# Designing a minibinder for an NFACT RNA-binding domain-containing protein

The target is an NFACT RNA-binding domain-containing protein from a viral metagenome.

Target sequence: MYTEKFNDKYTILVGRTQEQNQAIVSRTKKMNQNALWFHVGNGFSSPHGILYDNTKHTATKYDKDAIIRAAGLVKQFSKESIKSLHAITVEYIPIKYVETTDVPGLVHLKKTPNKIVI

Starting binder sequence: NLNLSEEERRRIYRRIVRRIRRLMERLRRLRERGEGGSPEAEAIIREIEDIIRAAANSGLRFATHVQGADNQ

A model of the two together, with the target as the first chain:
């Protein structure tokens, strides 16, 4: 699992295996329902990314540079055909709106995610 | 699928998830044989992606490790 501290305020997680992608969603939902979940858009398979304020789990506002960094890491850990693209859409949403299914690594979004182009 | 009934939406969702589950079981077996980076494994990933794109309003998103990918 990839882990990065950003600006001493944020923690970023990116799943590297199917088991890790399942675990970071289920564990993060229990720890901090305000964490942001990240995924490549347009139906592509990609790692799950997580961004949260490691100093305050009730925080709902996130600095834009942290969102950009988390989205960039999800792109970076994606397959070569996605990583090599000049610009891609990455989706993000509070993890409380992300539900796991009975298929590991497959989730269901309850609301339309935010989008950022990386 | 414009304004489908709630029951029709649930039935479509369950069908999609069951189809993806079967594809994931095939992928798991390939990984157990060391074939997670094979053309067959790549084709399974593409098929799942096609299913999700065809059901664009389903809210489903898929994350798996592709063996031999550059995300080590």
């Amino acid at each position: 699992m990839y882990t990065e501290k950003f600006n001493d305020k944020y923690t970023i997680l990116v799943g590297r295996t199917q088991e890790q992608n399942q675990a970071i969603v289920s564990r993060t939902k229990k720890m901090n329902q305000n964490a942001l979940w990240f995924h490549v858009g347009n139906g592509f398979s990609s790692p799950h990314g997580i961004l949260y304020d490691n100093t305050k789990h009730t925080a709902t506002k996130y600095d834009k540079d942290a969102i950009i960094r988390a989205a960039g890491l999800v792109k970076q850990f994606s397959k070569e055909s996605i990583k090599s693209l000049h610009a891609i859409t990455v989706e993000y949403i509070p993890i409380k709106y992300v539900e796991t299914t009975d298929v590991p690594g497959l989730v269901h979004l309850k609301k339309t995610p935010n989008k950022i182009v990386i | 699928n414009l304004n489908l009934s709630e029951e029709e939406r649930r039935r479509i969702y369950r069908r999609i998830v069951r189809r993806i589950r079967r594809l994931m079981e095939r992928l798991r077996r390939l990984r157990e044989r060391g074939e997670g980076g094979s053309p067959e494994a790549e084709a399974i990933i593409r098929e799942i992606e096609d299913i999700i794109r065809a059901a664009a309003n389903s809210g489903l998103r898929f994350a798996t490790h592709v063996q031999g990918a550059d995300n080590q």

All structures and outcomes described here are predictions from a structural model, unverified by experiment.

## Round 1

After the binder mutation Ala63→Asn, does binding go down? No, predicted binding stays level. Alanine touches target Asn21, Pro47 and His48 and pairs with the Gly105 backbone. Asparagine keeps the target Pro47 contact but hydrogen-bonds to Gln18 and Ser45 instead, apparently an even trade. The starting design remains the template, meaning the best design so far.

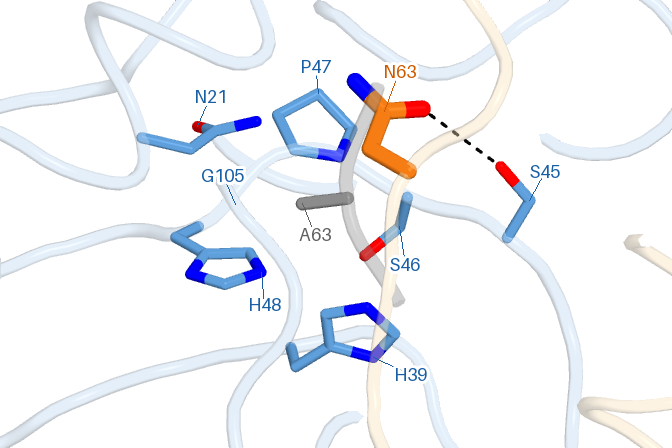
Ala63→Asn, with the old side chain gray, the new one orange, and target residues including Asn21, Ser45 and Pro47 blue. The close-ups each come from a single predicted structure, whose polar contacts are dashed; only those that persist from model to model count as bonds in the text.

## Round 2

If Arg21→Lys is introduced, what happens to binding? Predicted binding stays put, and so does the template. This first-helix residue still touches target Val103 but loses its salt bridge to Asp102, suggesting that the bridge contributes little.

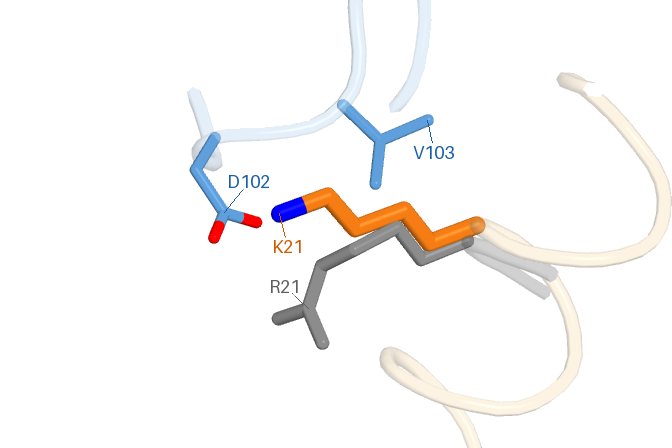
Arg21→Lys beside target Asp102 and Val103.

## Round 3

Does Glu49→Asp + Leu60→Glu + Phe62→Arg + Asp70→Asn leave affinity intact? No, predicted affinity drops sharply, and the set is discarded. The variant cannot be placed reliably on the target. Binder Leu60 and Phe62 both cover target Leu106 in the template, so charges there may be poorly tolerated, though shortening binder Glu49 could also be responsible.

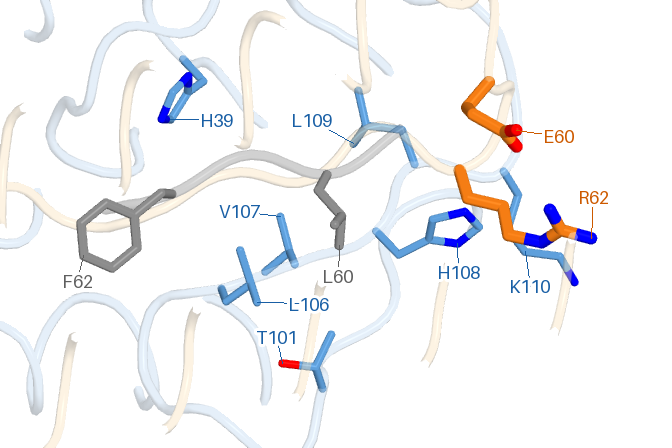
Phe62→Arg + Leu60→Glu, overlaid on the template's pose near target His39, Leu106 and His108.

## Round 4

Does Ile20→Met weaken the interaction? No, the modelled interaction is essentially unaffected, and the template stands. Methionine keeps the contact with target Leu106 and also reaches Val103, but binder Val17, Arg21 and Met24 lose contacts with that same patch.

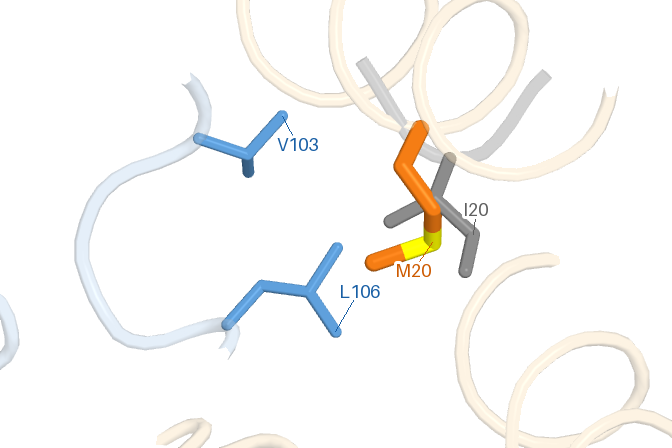
Ile20→Met beside target Val103 and Leu106.

## Round 5

After Arg21→Met, does binding go down? No, it is predicted to stay level, and arginine is retained. Methionine rests against target Asp102 and Val103 with no salt bridge, again suggesting that a positive charge is optional here.

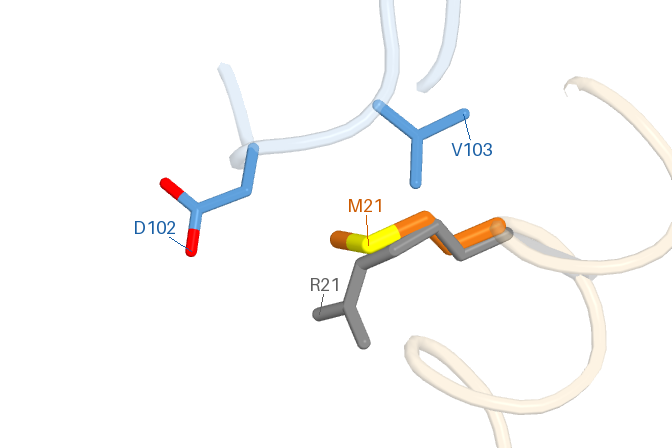
Arg21→Met beside target Asp102 and Val103.

## Round 6

What happens to binding with Ile20→Val? Computed binding holds steady, leaving the template unchanged. The smaller valine still reaches target Leu106, although binder Val17 no longer does. Position 20 seems to accept hydrophobic side chains of several shapes.

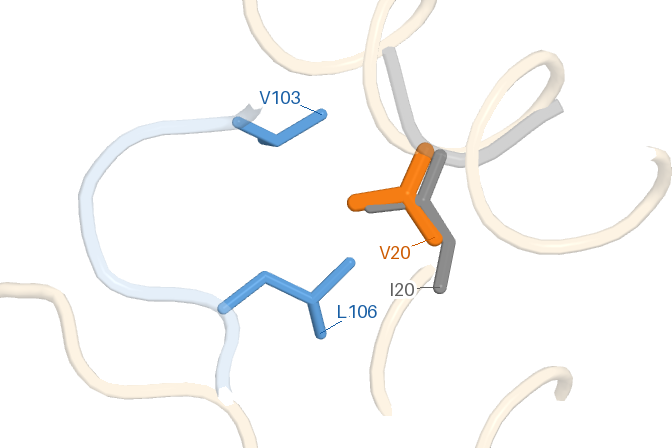
Ile20→Val beside target Val103 and Leu106.

## Round 7

Does Arg28→Gln leave affinity unchanged? No, predicted affinity actually increases, and Gln28 enters the template. Neither residue makes a lasting contact with the target. Elsewhere, the binder's Ala63 backbone gains a hydrogen bond to target Gln18, while binder Phe62 leaves target Ser45. These small changes do not clearly explain the gain.

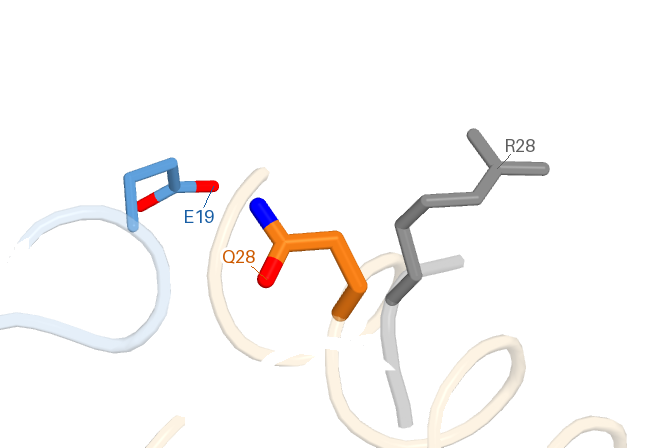
Arg28→Gln with target Glu19.

## Round 8

Does Glu49→Asp weaken the interaction? Yes, the predicted interaction weakens greatly, so glutamate stays. From the second helix, it touches target Phe44, hydrogen-bonds to Ser45 and forms a salt bridge with Lys79. Aspartate only grazes target Ser45, and binder Met24 and Arg31 lose contacts too. The charge is the same but the side chain is one carbon shorter, so reach probably matters.

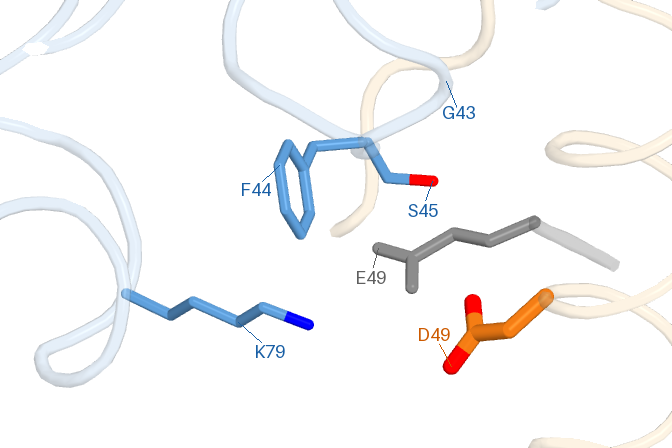
Glu49→Asp with target Gly43, Phe44, Ser45 and Lys79.

## Round 9

After Leu60→Ala, does binding go down? No, predicted binding goes up instead, and Ala60 joins the template. Leucine lies against target Leu106 and His108, whereas alanine has no stable contact, and the pose shifts.

The binder's strand slides by two residues. Its Arg61 replaces Gly59 in pairing with target Leu109 and adds a hydrogen bond to target Thr112. Binder Phe62 takes over the old Leu60 site, Ala63 that of Arg61, and Thr64 that of Phe62. The gain plausibly comes from this new alignment.

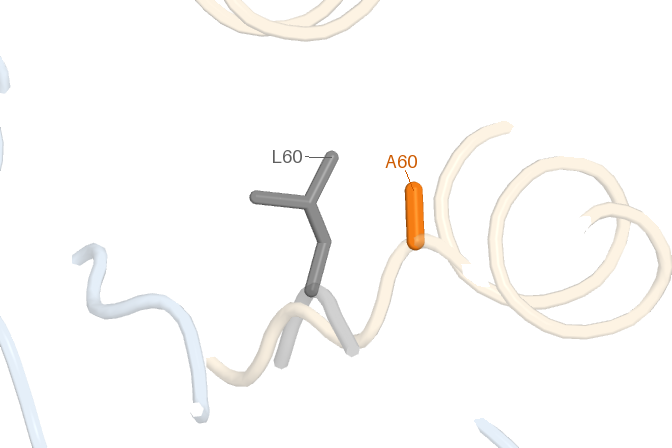
Leu60→Ala, with the old binder overlaid on the new pose and no target residue near enough to draw.

## Round 10

If Ala63→Met is introduced, what happens to binding? Predicted binding decreases, and alanine stays. Position 63 now faces target Trp37 and His39 and pairs with the Val107 backbone. Methionine keeps these contacts and adds target Leu109, so lost contacts do not explain the result. The site may be too tight for a long side chain.

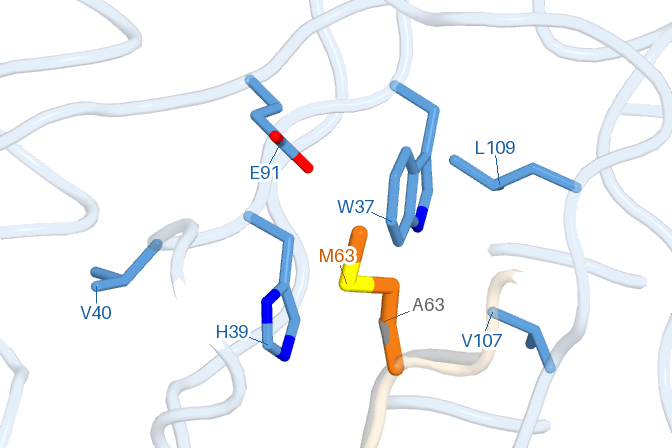
Ala63→Met among target Trp37, His39, Val107 and Leu109.

## Round 11

Does Arg53→Gln leave affinity intact? Yes, predicted affinity is intact, and the template is unchanged. Both side chains hydrogen-bond from the second helix to the backbone of target Asn42, a job that a neutral amide can apparently do equally well.

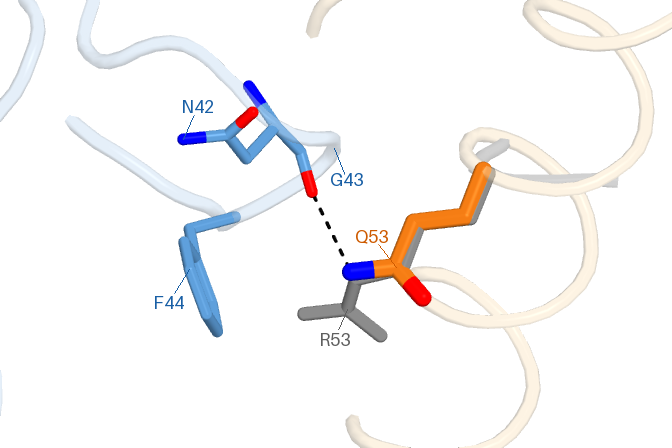
Arg53→Gln beside target Asn42, Gly43 and Phe44.

## Round 12

Does Phe62→Ile weaken the interaction? Yes, the modelled interaction weakens, so phenylalanine is kept. Its ring spans target Leu106 and His108, while isoleucine reaches only Leu106. A broad aromatic face probably suits the histidine, and new contacts from binder Val17 and Arg61 do not make up the difference.

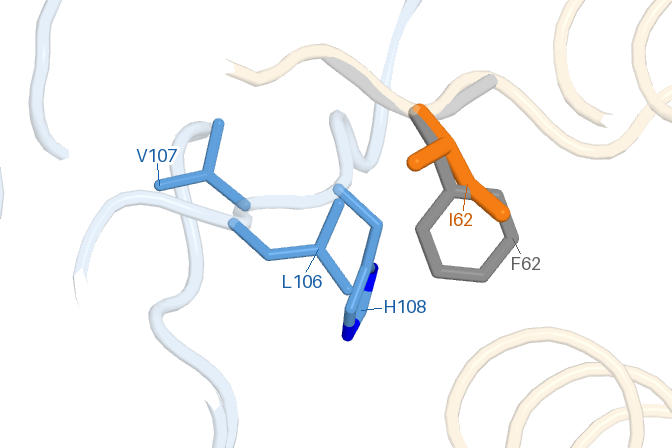
Phe62→Ile beside target Leu106, Val107 and His108.

## Round 13

After Arg31→Trp + Glu49→Asp + Ala63→Leu + Asn71→Ser, does binding go down? Yes, predicted binding falls steeply, and none of these is kept. The pose shifts, and binder positions 31, 49 and 71 let go of the target, including its Gln18, Lys79 and Thr17, respectively. Binder Leu63 loses the backbone pairing with target Val107. Glu49→Asp is very costly alone, but the other mutations may contribute.

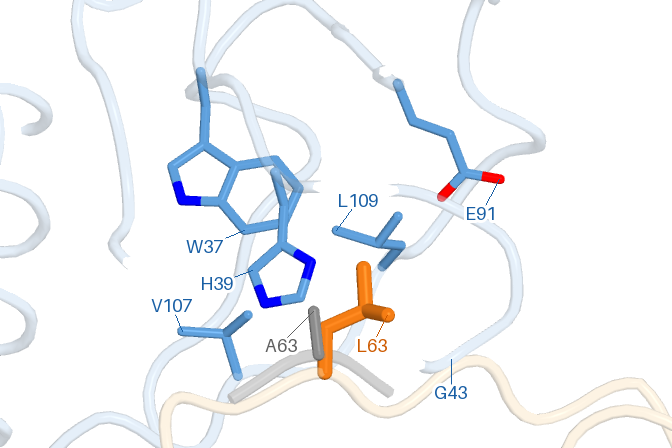
Ala63→Leu with target Trp37, His39 and Val107.

## Round 14

What happens to binding with Glu6→Pro + Thr64→Ile + His65→Tyr + Gln67→Pro? Predicted binding increases, and all four enter the template.

Binder Ile64 keeps threonine's backbone bonds to target His39 and Ser46 and its Leu106 contact, trading a hydrogen bond to Gly105 for packing against Ser45. Binder Tyr65 gives up histidine's hydrogen bond to target Asn21, but lies against Gln18, Asn21, Ser46 and Pro47 and pairs with the Gly105 backbone. Binder Pro67 swaps a bond to target Arg16 for contact with Gln18, while position 6 stays out of the interface. Closer packing may explain the gain, but no single mutation can be credited.

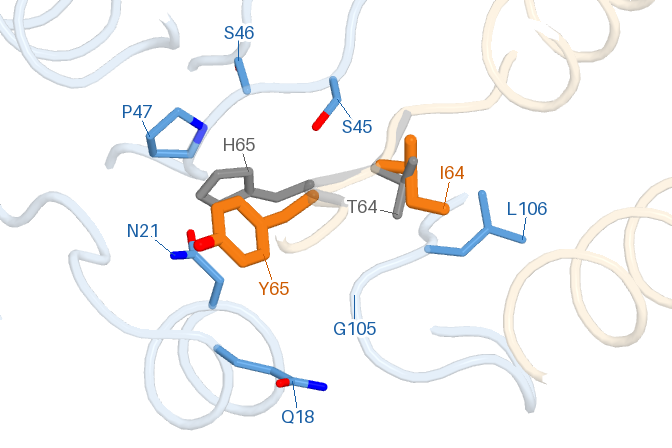
His65→Tyr + Thr64→Ile among target Gln18, Asn21, Ser45, Pro47 and Leu106.

## Round 15

Does Glu49→Arg + Ile52→Met + Arg61→Gln + Ala63→Val leave affinity intact? No, predicted affinity drops sharply, and the template stands. Binder Arg49 loses the bonds to target Ser45 and Lys79, and binder Gln61 loses target Thr112. Methionine only brushes target Gly43, while valine keeps alanine's contacts. Charge reversal near target Lys79 is a likely cause, though it is not tested alone.

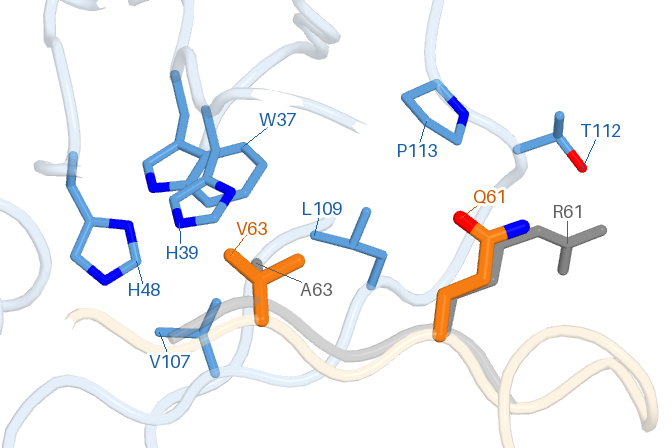
Arg61→Gln + Ala63→Val with target Trp37, His39, Leu109 and Thr112.

## Round 16

Does Arg46→Ala weaken the interaction? No, the predicted interaction is essentially unaffected, and the template keeps arginine. Neither side chain at this second-helix position holds a steady contact with the target, which fits the neutral result.

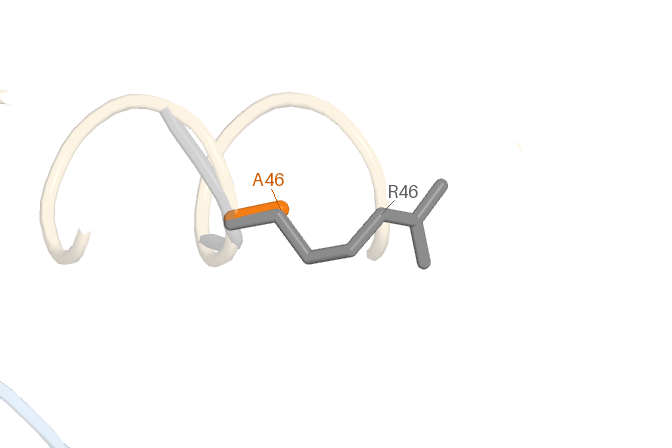
Arg46→Ala, with no target residue near enough to draw.

## Round 17

After Met24→Gln + Glu49→Arg + Ala63→Val + Tyr65→Arg, does binding go down? Yes, predicted binding goes far down, and the set is dropped. Binder Gln24, Arg49 and Arg65 all find new hydrogen bonds, and Val63 adds contact with target Leu109. However, glutamate's bonds to target Ser45 and Lys79 vanish, as does tyrosine's packing against Gln18 and Pro47. These losses may outweigh the additions.

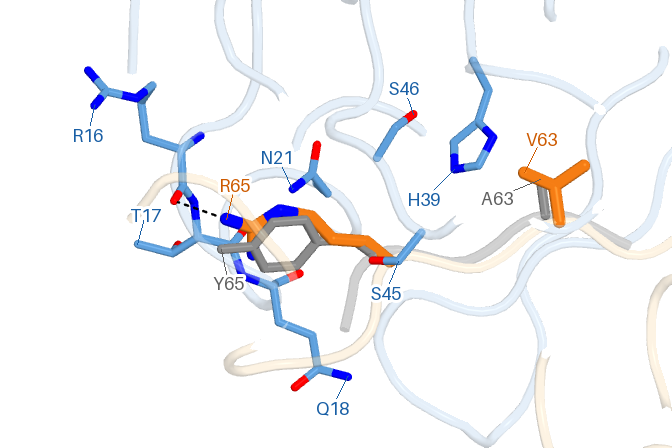
Tyr65→Arg + Ala63→Val with target Arg16, Thr17, Asn21 and His39.

## Round 18

If Ile52→Val is introduced, what happens to binding? It is expected to stay put, and isoleucine remains in the template. Either side chain rests on target Gly43 from the second helix. Binder Ile64 and Tyr65 lose some packing, with no evident cost.

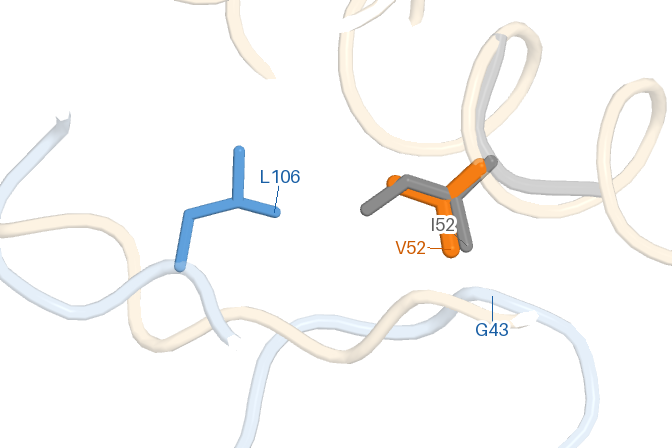
Ile52→Val beside target Gly43 and Leu106.

## Round 19

Does Glu49→Leu + Arg61→Tyr + Ile64→Ala + Tyr65→His leave affinity intact? No, predicted affinity drops, and the template stands. Backbone pairing survives at binder positions 61, 64 and 65. However, leucine cannot reproduce glutamate's bonds to target Ser45 and Lys79, the new tyrosine misses target Thr112, and alanine no longer reaches target Ser45 or Leu106. Side chains seem to matter beyond the pairing, though their separate effects are unknown.

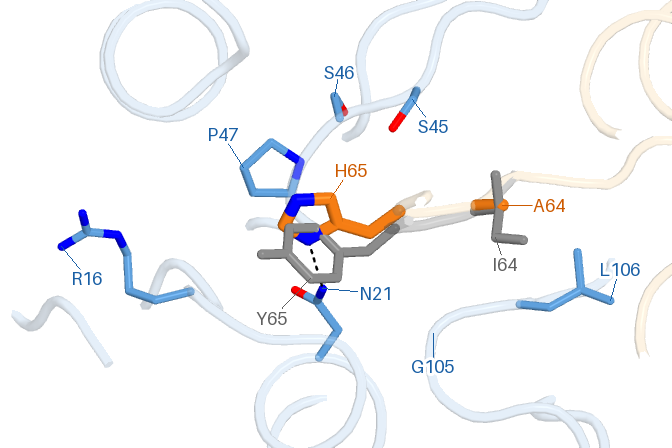
Tyr65→His + Ile64→Ala with target Asn21, Ser45, Pro47 and Leu106.

## What the predictions favor

The best design is the template from round 14, carrying Glu6→Pro + Arg28→Gln + Leu60→Ala + Thr64→Ile + His65→Tyr + Gln67→Pro. It is predicted to bind far better than the start, with a confidently modelled interface.

Final binder sequence: NLNLSPEERRRIYRRIVRRIRRLMERLQRLRERGEGGSPEAEAIIREIEDIIRAAANSGARFAIYVPGADNQ

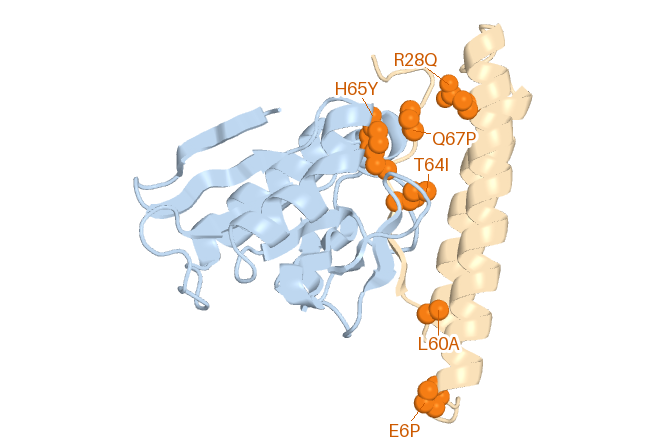
The final complex, with the target pale blue, the binder pale orange and side chains that differ from the start as orange spheres.

The predictions favor a binder whose residues 61 to 65 pair, backbone to backbone, with target Leu109, Val107, Ser46 and Gly105. Along that stretch they favor arginine at 61 reaching target Thr112, an aromatic ring at 62 over target Leu106 and His108, and a small residue at 63 against target Trp37 and His39. Isoleucine at 64, tyrosine at 65 and proline at 67 are supported only as part of a group. Alanine at 60 and glutamine at 28 help without steady contacts of their own.

On the helices, the clearest preference is for glutamate at 49, with the length and charge to engage target Ser45 and Lys79. Binder positions 20 and 52 tolerate modest hydrophobic swaps, and 21 and 53 can each do without their charge. Binder Arg31 hydrogen-bonds to target Gln18 but is never tested alone.

The changes to avoid, by these predictions, are shortening binder Glu49, removing the ring at 62 and placing a long side chain at 63 in the shifted strand. Other replacements for Glu49 also look risky, since every combination containing one fares worse.